# Shaping a minibinder against a Catenibacterium HD domain protein

A leucine flanked by charged and polar side chains lies on the last helix of the target, an HD domain-containing protein from Catenibacterium. The starting design, a 71-residue minibinder with three helices, covered this leucine and reached across to a segment near the target's N-terminus. All structures and outcomes described here were computed from models of the interface, not measured.

Target sequence: MLLMNLFSGHRIDPLHINEDEIYLEDIAHALSLICRGNGHIKYFYSVAQHSLNCAKEAQSRGYSKHVVLSCLFHDASEAYMSDLITPIKKQMKEYQIIEDQLLETIFQAFHIKLKSDEKTIWKEMDHLLLEAELKEMMPLEENRASVTLMSTPDLKEYYYRDIEEEFKVYALQLLEDL

Starting binder sequence: MPRRRFSRRGRRARRRRGRRLLRLQSGGVDRMTPEEEDRAVDLLLDVLDSGSRSDRRALNDYLDEMRRKHR

Predicted complex (target, then binder):
Amino acid sequence: MLLMNLFSGHRIDPLHINEDEIYLEDIAHALSLICRGNGHIKYFYSVAQHSLNCAKEAQSRGYSKHVVLSCLFHDASEAYMSDLITPIKKQMKEYQIIEDQLLETIFQAFHIKLKSDEKTIWKEMDHLLLEAELKEMMPLEENRASVTLMSTPDLKEYYYRDIEEEFKVYALQLLEDL
Amino acid sequence: MPRRRFSRRGRRARRRRGRRLLRLQSGGVDRMTPEEEDRAVDLLLDVLDSGSRSDRRALNDYLDEMRRKHR
């Protein structure tokens, strides 16, 4: 058995993560230190910041707190498995199965319950924010078509701890009212 | 955002939710004494009410202290 050390000080088996081993502090910390775009963007922009922007767009569109939380946590498996770019991930069937199972476990841990007509909304928000992000921070992509958003995403560079703290507070406020 | 107001029954319910949220946030909570947990809940609820940097720092410093004390 190979164990993984987490920021919280816990050691876990990353292939068999239980609901009771998942903590917001580990997710927020790890995601705030993982750079989007496989590091090819112009400045540091974390998975945590991306997740906040997706969630805030869903919130601005008036979606339920369950949907907003699904947007916030849609990349949370990366806190345990790292981020793989899509063309490579599509060649790794077992990675995708493990990732899908872990994401389901994360949603269960935070009591995120999506109705059948809500299950794909976070993918739509992710797509919109990806387009805005590529236009803003990917070199030589300034001429990409603008997307229509209800929110104004915060795409500036911040110290990772500021985003880590914002992620935690935003999550807790949503979870309190869930 | 203004501070939320709660009745006596609402305050008890909010503290139960606060304990649940604290456990979702941090894995070290199960080693805390009831008094330590109550203080952590107080600090967490302050963060939820204000969102201020100073309240966030106070909660984080206390949780760090608890992790060191109970490791």

Each variant was made from, and compared with, the running best, initially the starting design.

## 1. Leu21Lys

Leu21, in the binder's first helix, rested against target Leu172, Leu175 and Glu176. With lysine in its place, predicted binding was far weaker, and the mutation was dropped. The complex could not be modelled reliably, but a charge probably suited the target's leucines poorly.

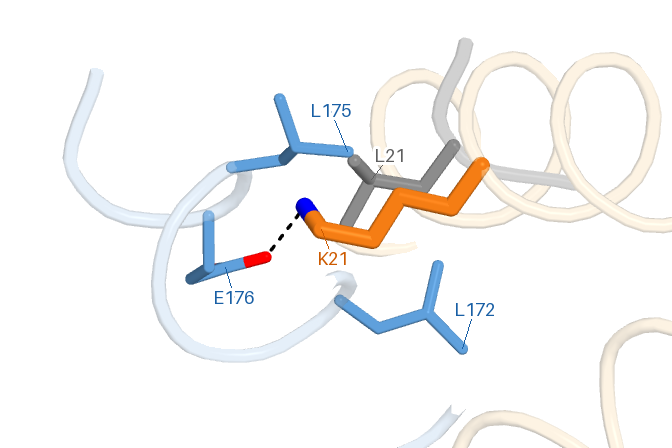
Leu21Lys beside target Leu172, Leu175 and Glu176, with the old side chain gray, the new one orange and target residues blue. In every panel, a dashed line is a polar contact in that particular model; the text goes by what most predictions agree on, which may be fewer bonds.

## 2. Leu48Tyr

Tyrosine replaced Leu48, which reached from the binder's second helix to target Leu172, Gln173 and Glu176. The predicted effect was strongly negative, so leucine stayed. No dependable binding arrangement emerged; the rigid ring may have been too bulky for this spot.

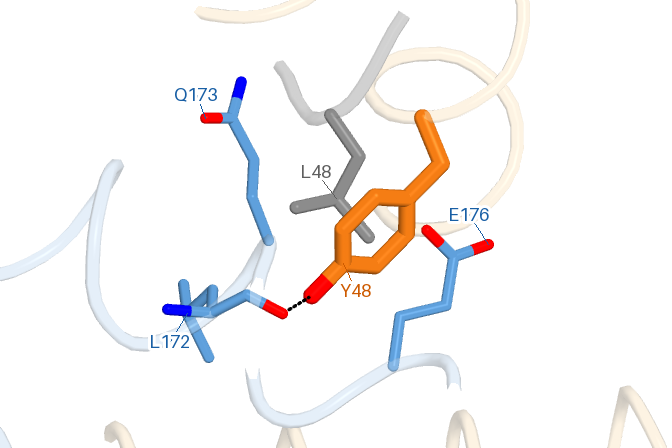
Leu48Tyr with target Leu172, Gln173 and Glu176.

## 3. Leu21Gln and Gln25Arg

This variant changed both Leu21, on the target's leucine patch, and first-helix Gln25, whose backbone hydrogen-bonded to that of target Glu25. It was expected to be a much weaker binder and was set aside. Its placement on the target was uncertain, and lost hydrophobic contact, added charge or both could have been responsible.

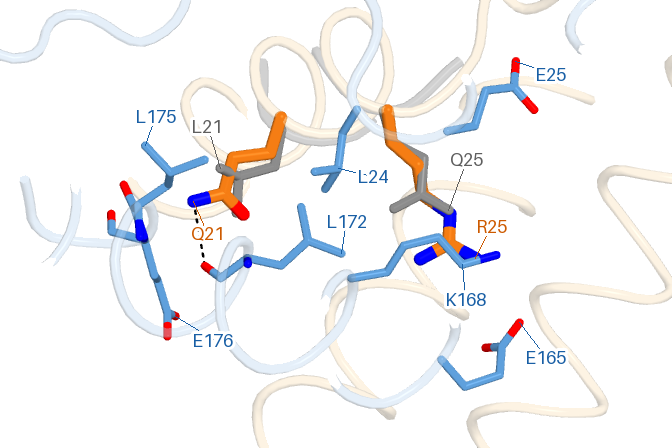
Leu21Gln and Gln25Arg near target Glu25, Lys168, Leu172 and Leu175.

## 4. Arg4Tyr and Arg56Val

Binder Arg4, in a loop, formed salt bridges with target Glu176 and Asp177, while Arg56, in the third helix, touched target Val169. Replacing both left predicted binding about the same, and the running best stood.

Tyr4 found no lasting partner, whereas Val56 met target Glu165 and Val169, and binder Arg53 gained a salt bridge to target Asp162. Gains and losses may have cancelled, or neither mutation may have mattered much.

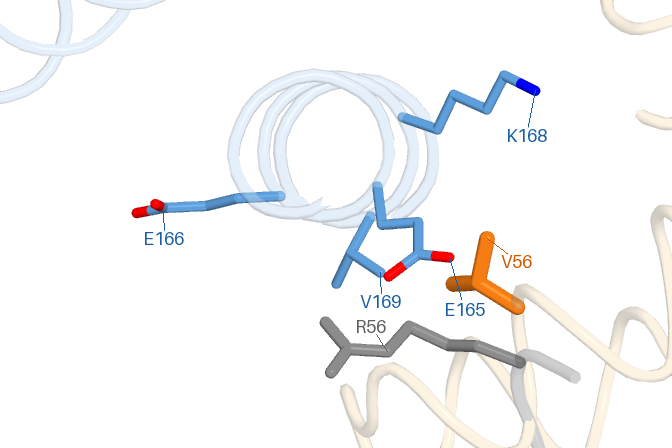
Arg56Val with target Glu165, Glu166, Lys168 and Val169.

## 5. Arg14Gly

Glycine removed the side chain of Arg14, a first-helix residue paired with target Glu176. The predicted effect was negative, and arginine was retained. Gly14 had no persistent contact, so the lost salt bridge was a likely cause, perhaps compounded by glycine's tendency to loosen helices.

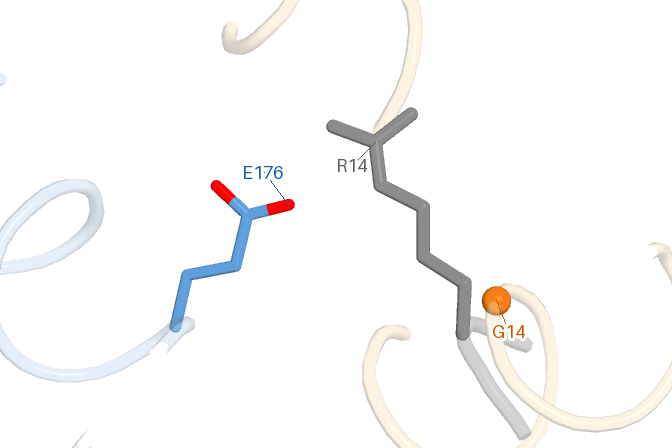
Arg14Gly beside target Glu176.

## 6. Arg56Leu

Binder Arg56, lying against target Val169, was changed to leucine. Predicted binding was stronger, and this variant became the running best.

Leu56 contacted target Glu165 and Lys168 as well as Val169. Elsewhere, binder Leu44 took over from Leu21 against target Leu172. Glutamate and lysine have hydrocarbon stems beneath their charged tips, and together with valine these probably offered leucine a suitably nonpolar surface.

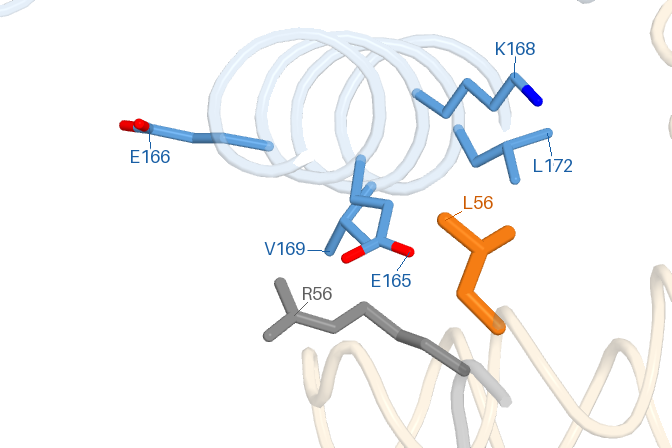
Arg56Leu among target Glu165, Lys168, Val169 and Leu172.

## 7. Arg14Gln

Glutamine replaced binder Arg14, the salt-bridge partner of target Glu176. The variant was expected to be a weaker binder and was not kept. Gln14 did not hold on to the target. Because glutamine sits comfortably in helices, the missing charge pair explained the results with both glycine and glutamine better than helix flexibility did.

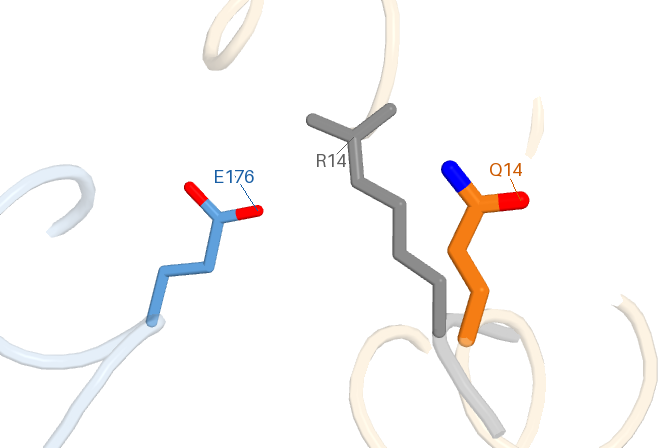
Arg14Gln beside target Glu176.

## 8. Gln25Val and Gly27Pro

Binder Gln25 and the loop residue Gly27 both made backbone hydrogen bonds to target Glu25, and Gln25 now also touched target Leu172. The predicted effect of mutating them was positive, and both mutations were carried forward.

Val25 preserved its backbone bond. Pro27 exchanged glycine's hydrogen bond for contact with target Ser8 and Tyr23, and binder Leu21 returned to target Leu172. Proline often sits well against aromatic rings and may also have stiffened the loop, although neither mutation was tested alone.

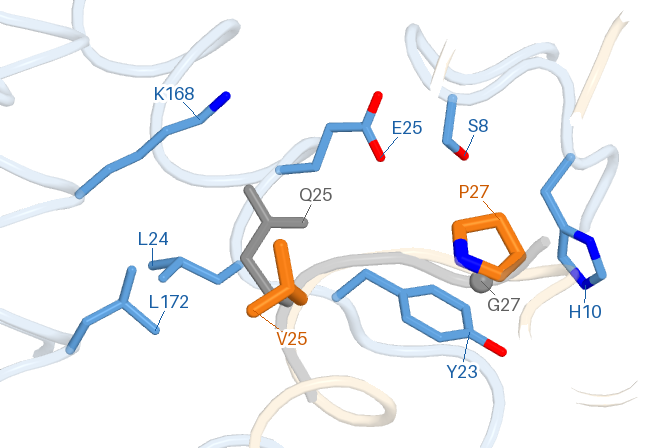
Gln25Val and Gly27Pro near target Ser8, His10, Tyr23, Glu25 and Leu172.

## 9. Val25Phe and Leu56Trp

Aromatic residues replaced binder Val25, backbone-bonded to target Glu25, and Leu56, seated on target Glu165, Lys168 and Val169. The predicted effect was neutral, and neither was adopted.

Phe25 spread over target Leu24, Glu25, Lys168 and Leu172, while Trp56 kept leucine's partners. However, binder Arg4 lost its salt bridges and Leu44 left target Leu172, which may have offset the added contact.

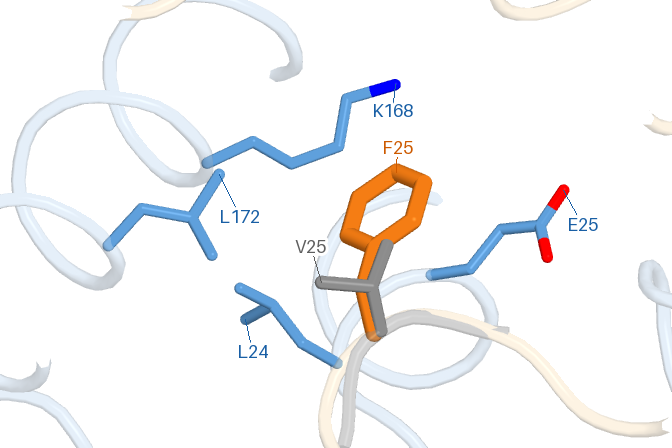
Val25Phe with target Leu24, Glu25, Lys168 and Leu172.

## 10. Asn60Phe

Asn60, in the binder's third helix, only grazed target Lys168. With phenylalanine there, the design was expected to be a stronger binder, and it became the running best.

The ring lay against target Glu25 and Lys168, and binder Arg67 gained a hydrogen bond to the backbone of target Ser8. As at position 56, a hydrophobic group seemed to benefit from covering the stems of charged residues.

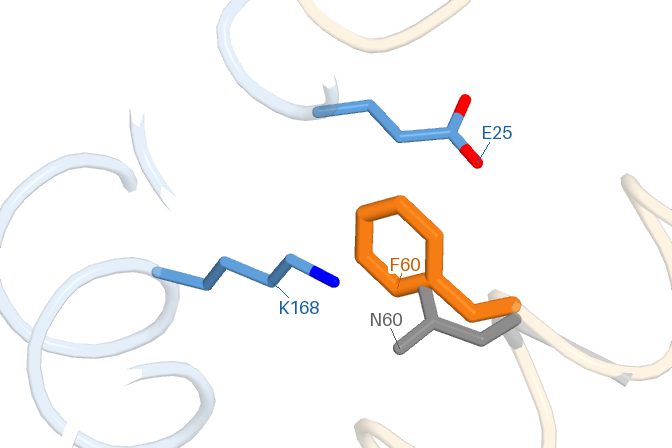
Asn60Phe with target Glu25 and Lys168.

## 11. Val25Lys

Lysine replaced binder Val25, which engaged target Glu25 through the backbone alone. Predicted binding became far weaker, so valine remained.

Lys25 merely brushed target Tyr23, Leu24 and Glu25. The backbone bond disappeared, as did binder Arg67's hold on target Ser8. A positive charge near target Lys168 may have displaced this segment, a reading consistent with the earlier variant containing Gln25Arg.

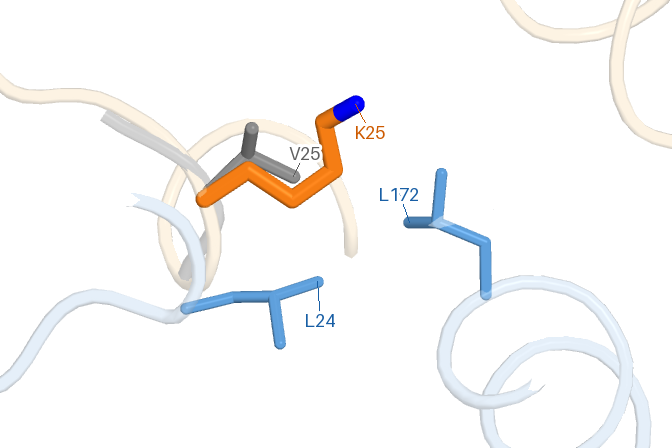
Val25Lys near target Leu24 and Leu172.

## 12. Val25Gln and Leu56Arg

Two starting residues were restored, replacing Val25, bonded to target Glu25, and Leu56, against target Glu165, Lys168 and Val169. The predicted effect was negative, and the running best was unchanged.

Gln25 maintained the backbone bond, but Arg56 lacked the contact with target Lys168, and binder Leu44 lost target Leu172. Since Arg56Leu alone had improved predicted binding, its reversal plausibly explained at least part of the decline.

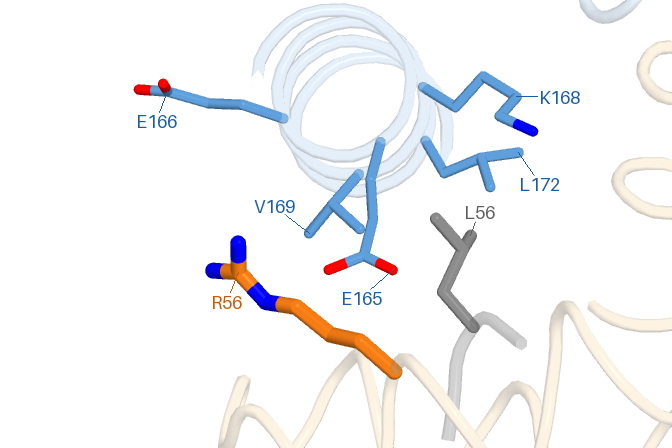
Leu56Arg among target Glu165, Lys168, Val169 and Leu172.

## 13. Arg53Phe

Third-helix Arg53 touched target Glu165 and formed a salt bridge with target Asp162. Substituting phenylalanine left predicted binding essentially unchanged, and arginine stayed. Phe53 settled against target Glu165, Glu166 and Val169, apparently trading a charge pair for packing of similar value.

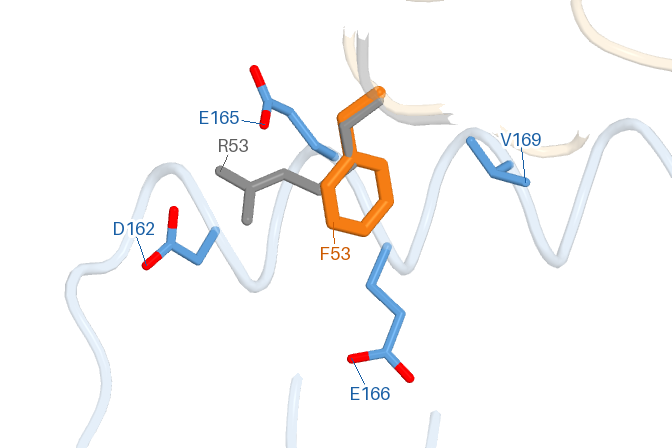
Arg53Phe with target Asp162, Glu165, Glu166 and Val169.

## 14. Leu44Tyr and Phe60Glu

This variant altered second-helix Leu44, which touched target Leu172, and Phe60, which covered target Glu25 and Lys168. It was expected to be a far weaker binder and was discarded.

Tyr44 still reached target Leu172 and Glu60 formed a salt bridge with target Lys168, but binder Leu21 lost target Leu172 and Glu176. The lost ring, repulsion from target Glu25 or crowding by tyrosine could each have outweighed the new bridge.

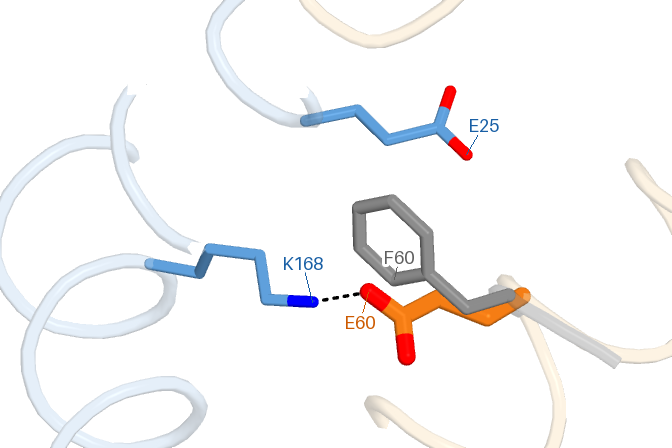
Phe60Glu with target Glu25 and Lys168.

## 15. Leu24Glu and Leu56Met

The binder's first-helix Leu24 leaned on target Phe110 and shared a backbone hydrogen bond with the target's own Leu24. It was mutated together with Leu56, on target Glu165, Lys168 and Val169. The predicted effect was strongly negative, and both leucines were retained.

Met56 kept the same partners. Glu24 preserved the backbone bond and hydrogen-bonded to target His111, but left Phe110. Losing that hydrophobic contact seemed the likelier cause, though it was not isolated.

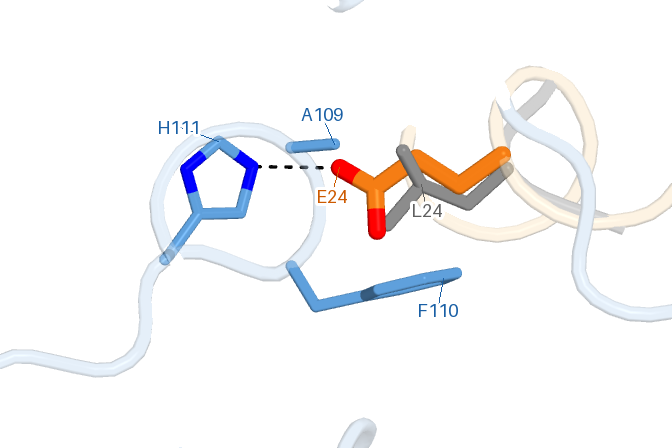
Leu24Glu beside target Ala109, Phe110 and His111.

## 16. Val25Tyr and Leu48Lys

Binder Val25, bonded to target Glu25, was changed alongside Leu48, which lay on target Leu172, Gln173 and Glu176. Predicted binding was weaker, and neither mutation was kept.

Tyr25 added packing and a hydrogen bond to target Lys168, while Lys48 retained leucine's contacts and formed a salt bridge with target Glu176. These local contacts did not explain the decline. Partly burying polar groups may have been costly, and binder Arg57 also lost its salt bridge to target Glu165.

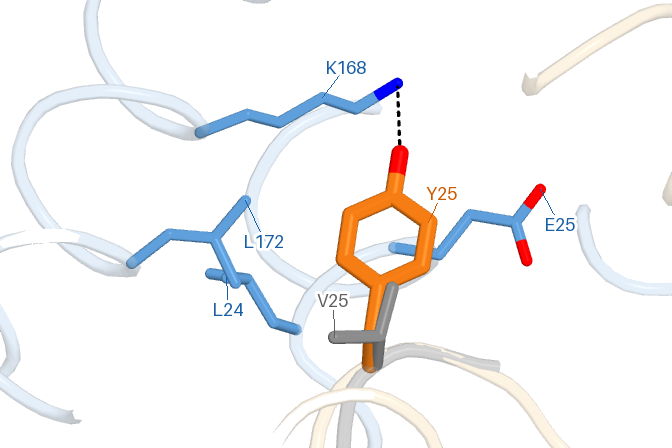
Val25Tyr with target Leu24, Glu25, Lys168 and Leu172.

## The final design and the target's preferences

The overall best was variant 10, carrying Gln25Val, Gly27Pro, Arg56Leu and Asn60Phe. Its interface was modelled with confidence, and its predicted binding was far stronger than that of the starting design.

Final binder sequence: MPRRRFSRRGRRARRRRGRRLLRLVSPGVDRMTPEEEDRAVDLLLDVLDSGSRSDLRALFDYLDEMRRKHR

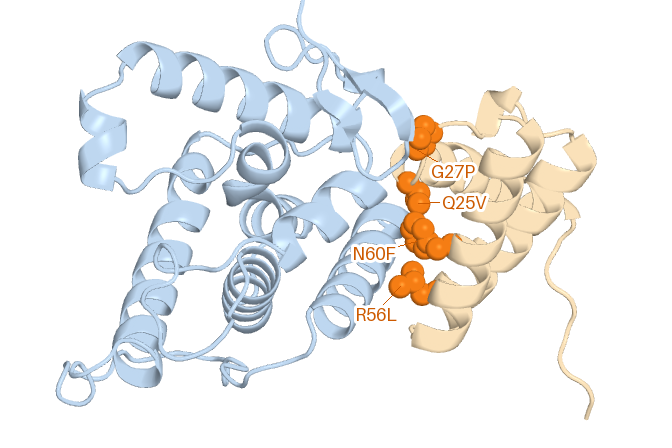
The final complex, with the target pale blue, the binder pale orange and side chains that differ from the start as orange spheres.

The predictions favored a hydrophobic center, with binder leucines at 21 and 48 around target Leu172 and probably another at 24 against target Phe110. They also favored leucine at binder position 56 and phenylalanine at 60, beside target Lys168. Valine at 25 and proline at 27 were favored as a pair, preserving the backbone bond to target Glu25 and reaching target Tyr23. Among the binder's charged residues, Arg14 was worth keeping opposite target Glu176, whereas Arg53 was replaceable.

The predictions argued against lysine at binder positions 21 and 25, tyrosine at 48 and loss of the arginine at 14. Less directly, paired mutations cautioned against glutamine at 21, arginine at 25, glutamate at 24 or 60, and lysine at 48. Despite its many charges, this site was modelled as preferring well-fitted nonpolar side chains at its center, with salt bridges around the edge.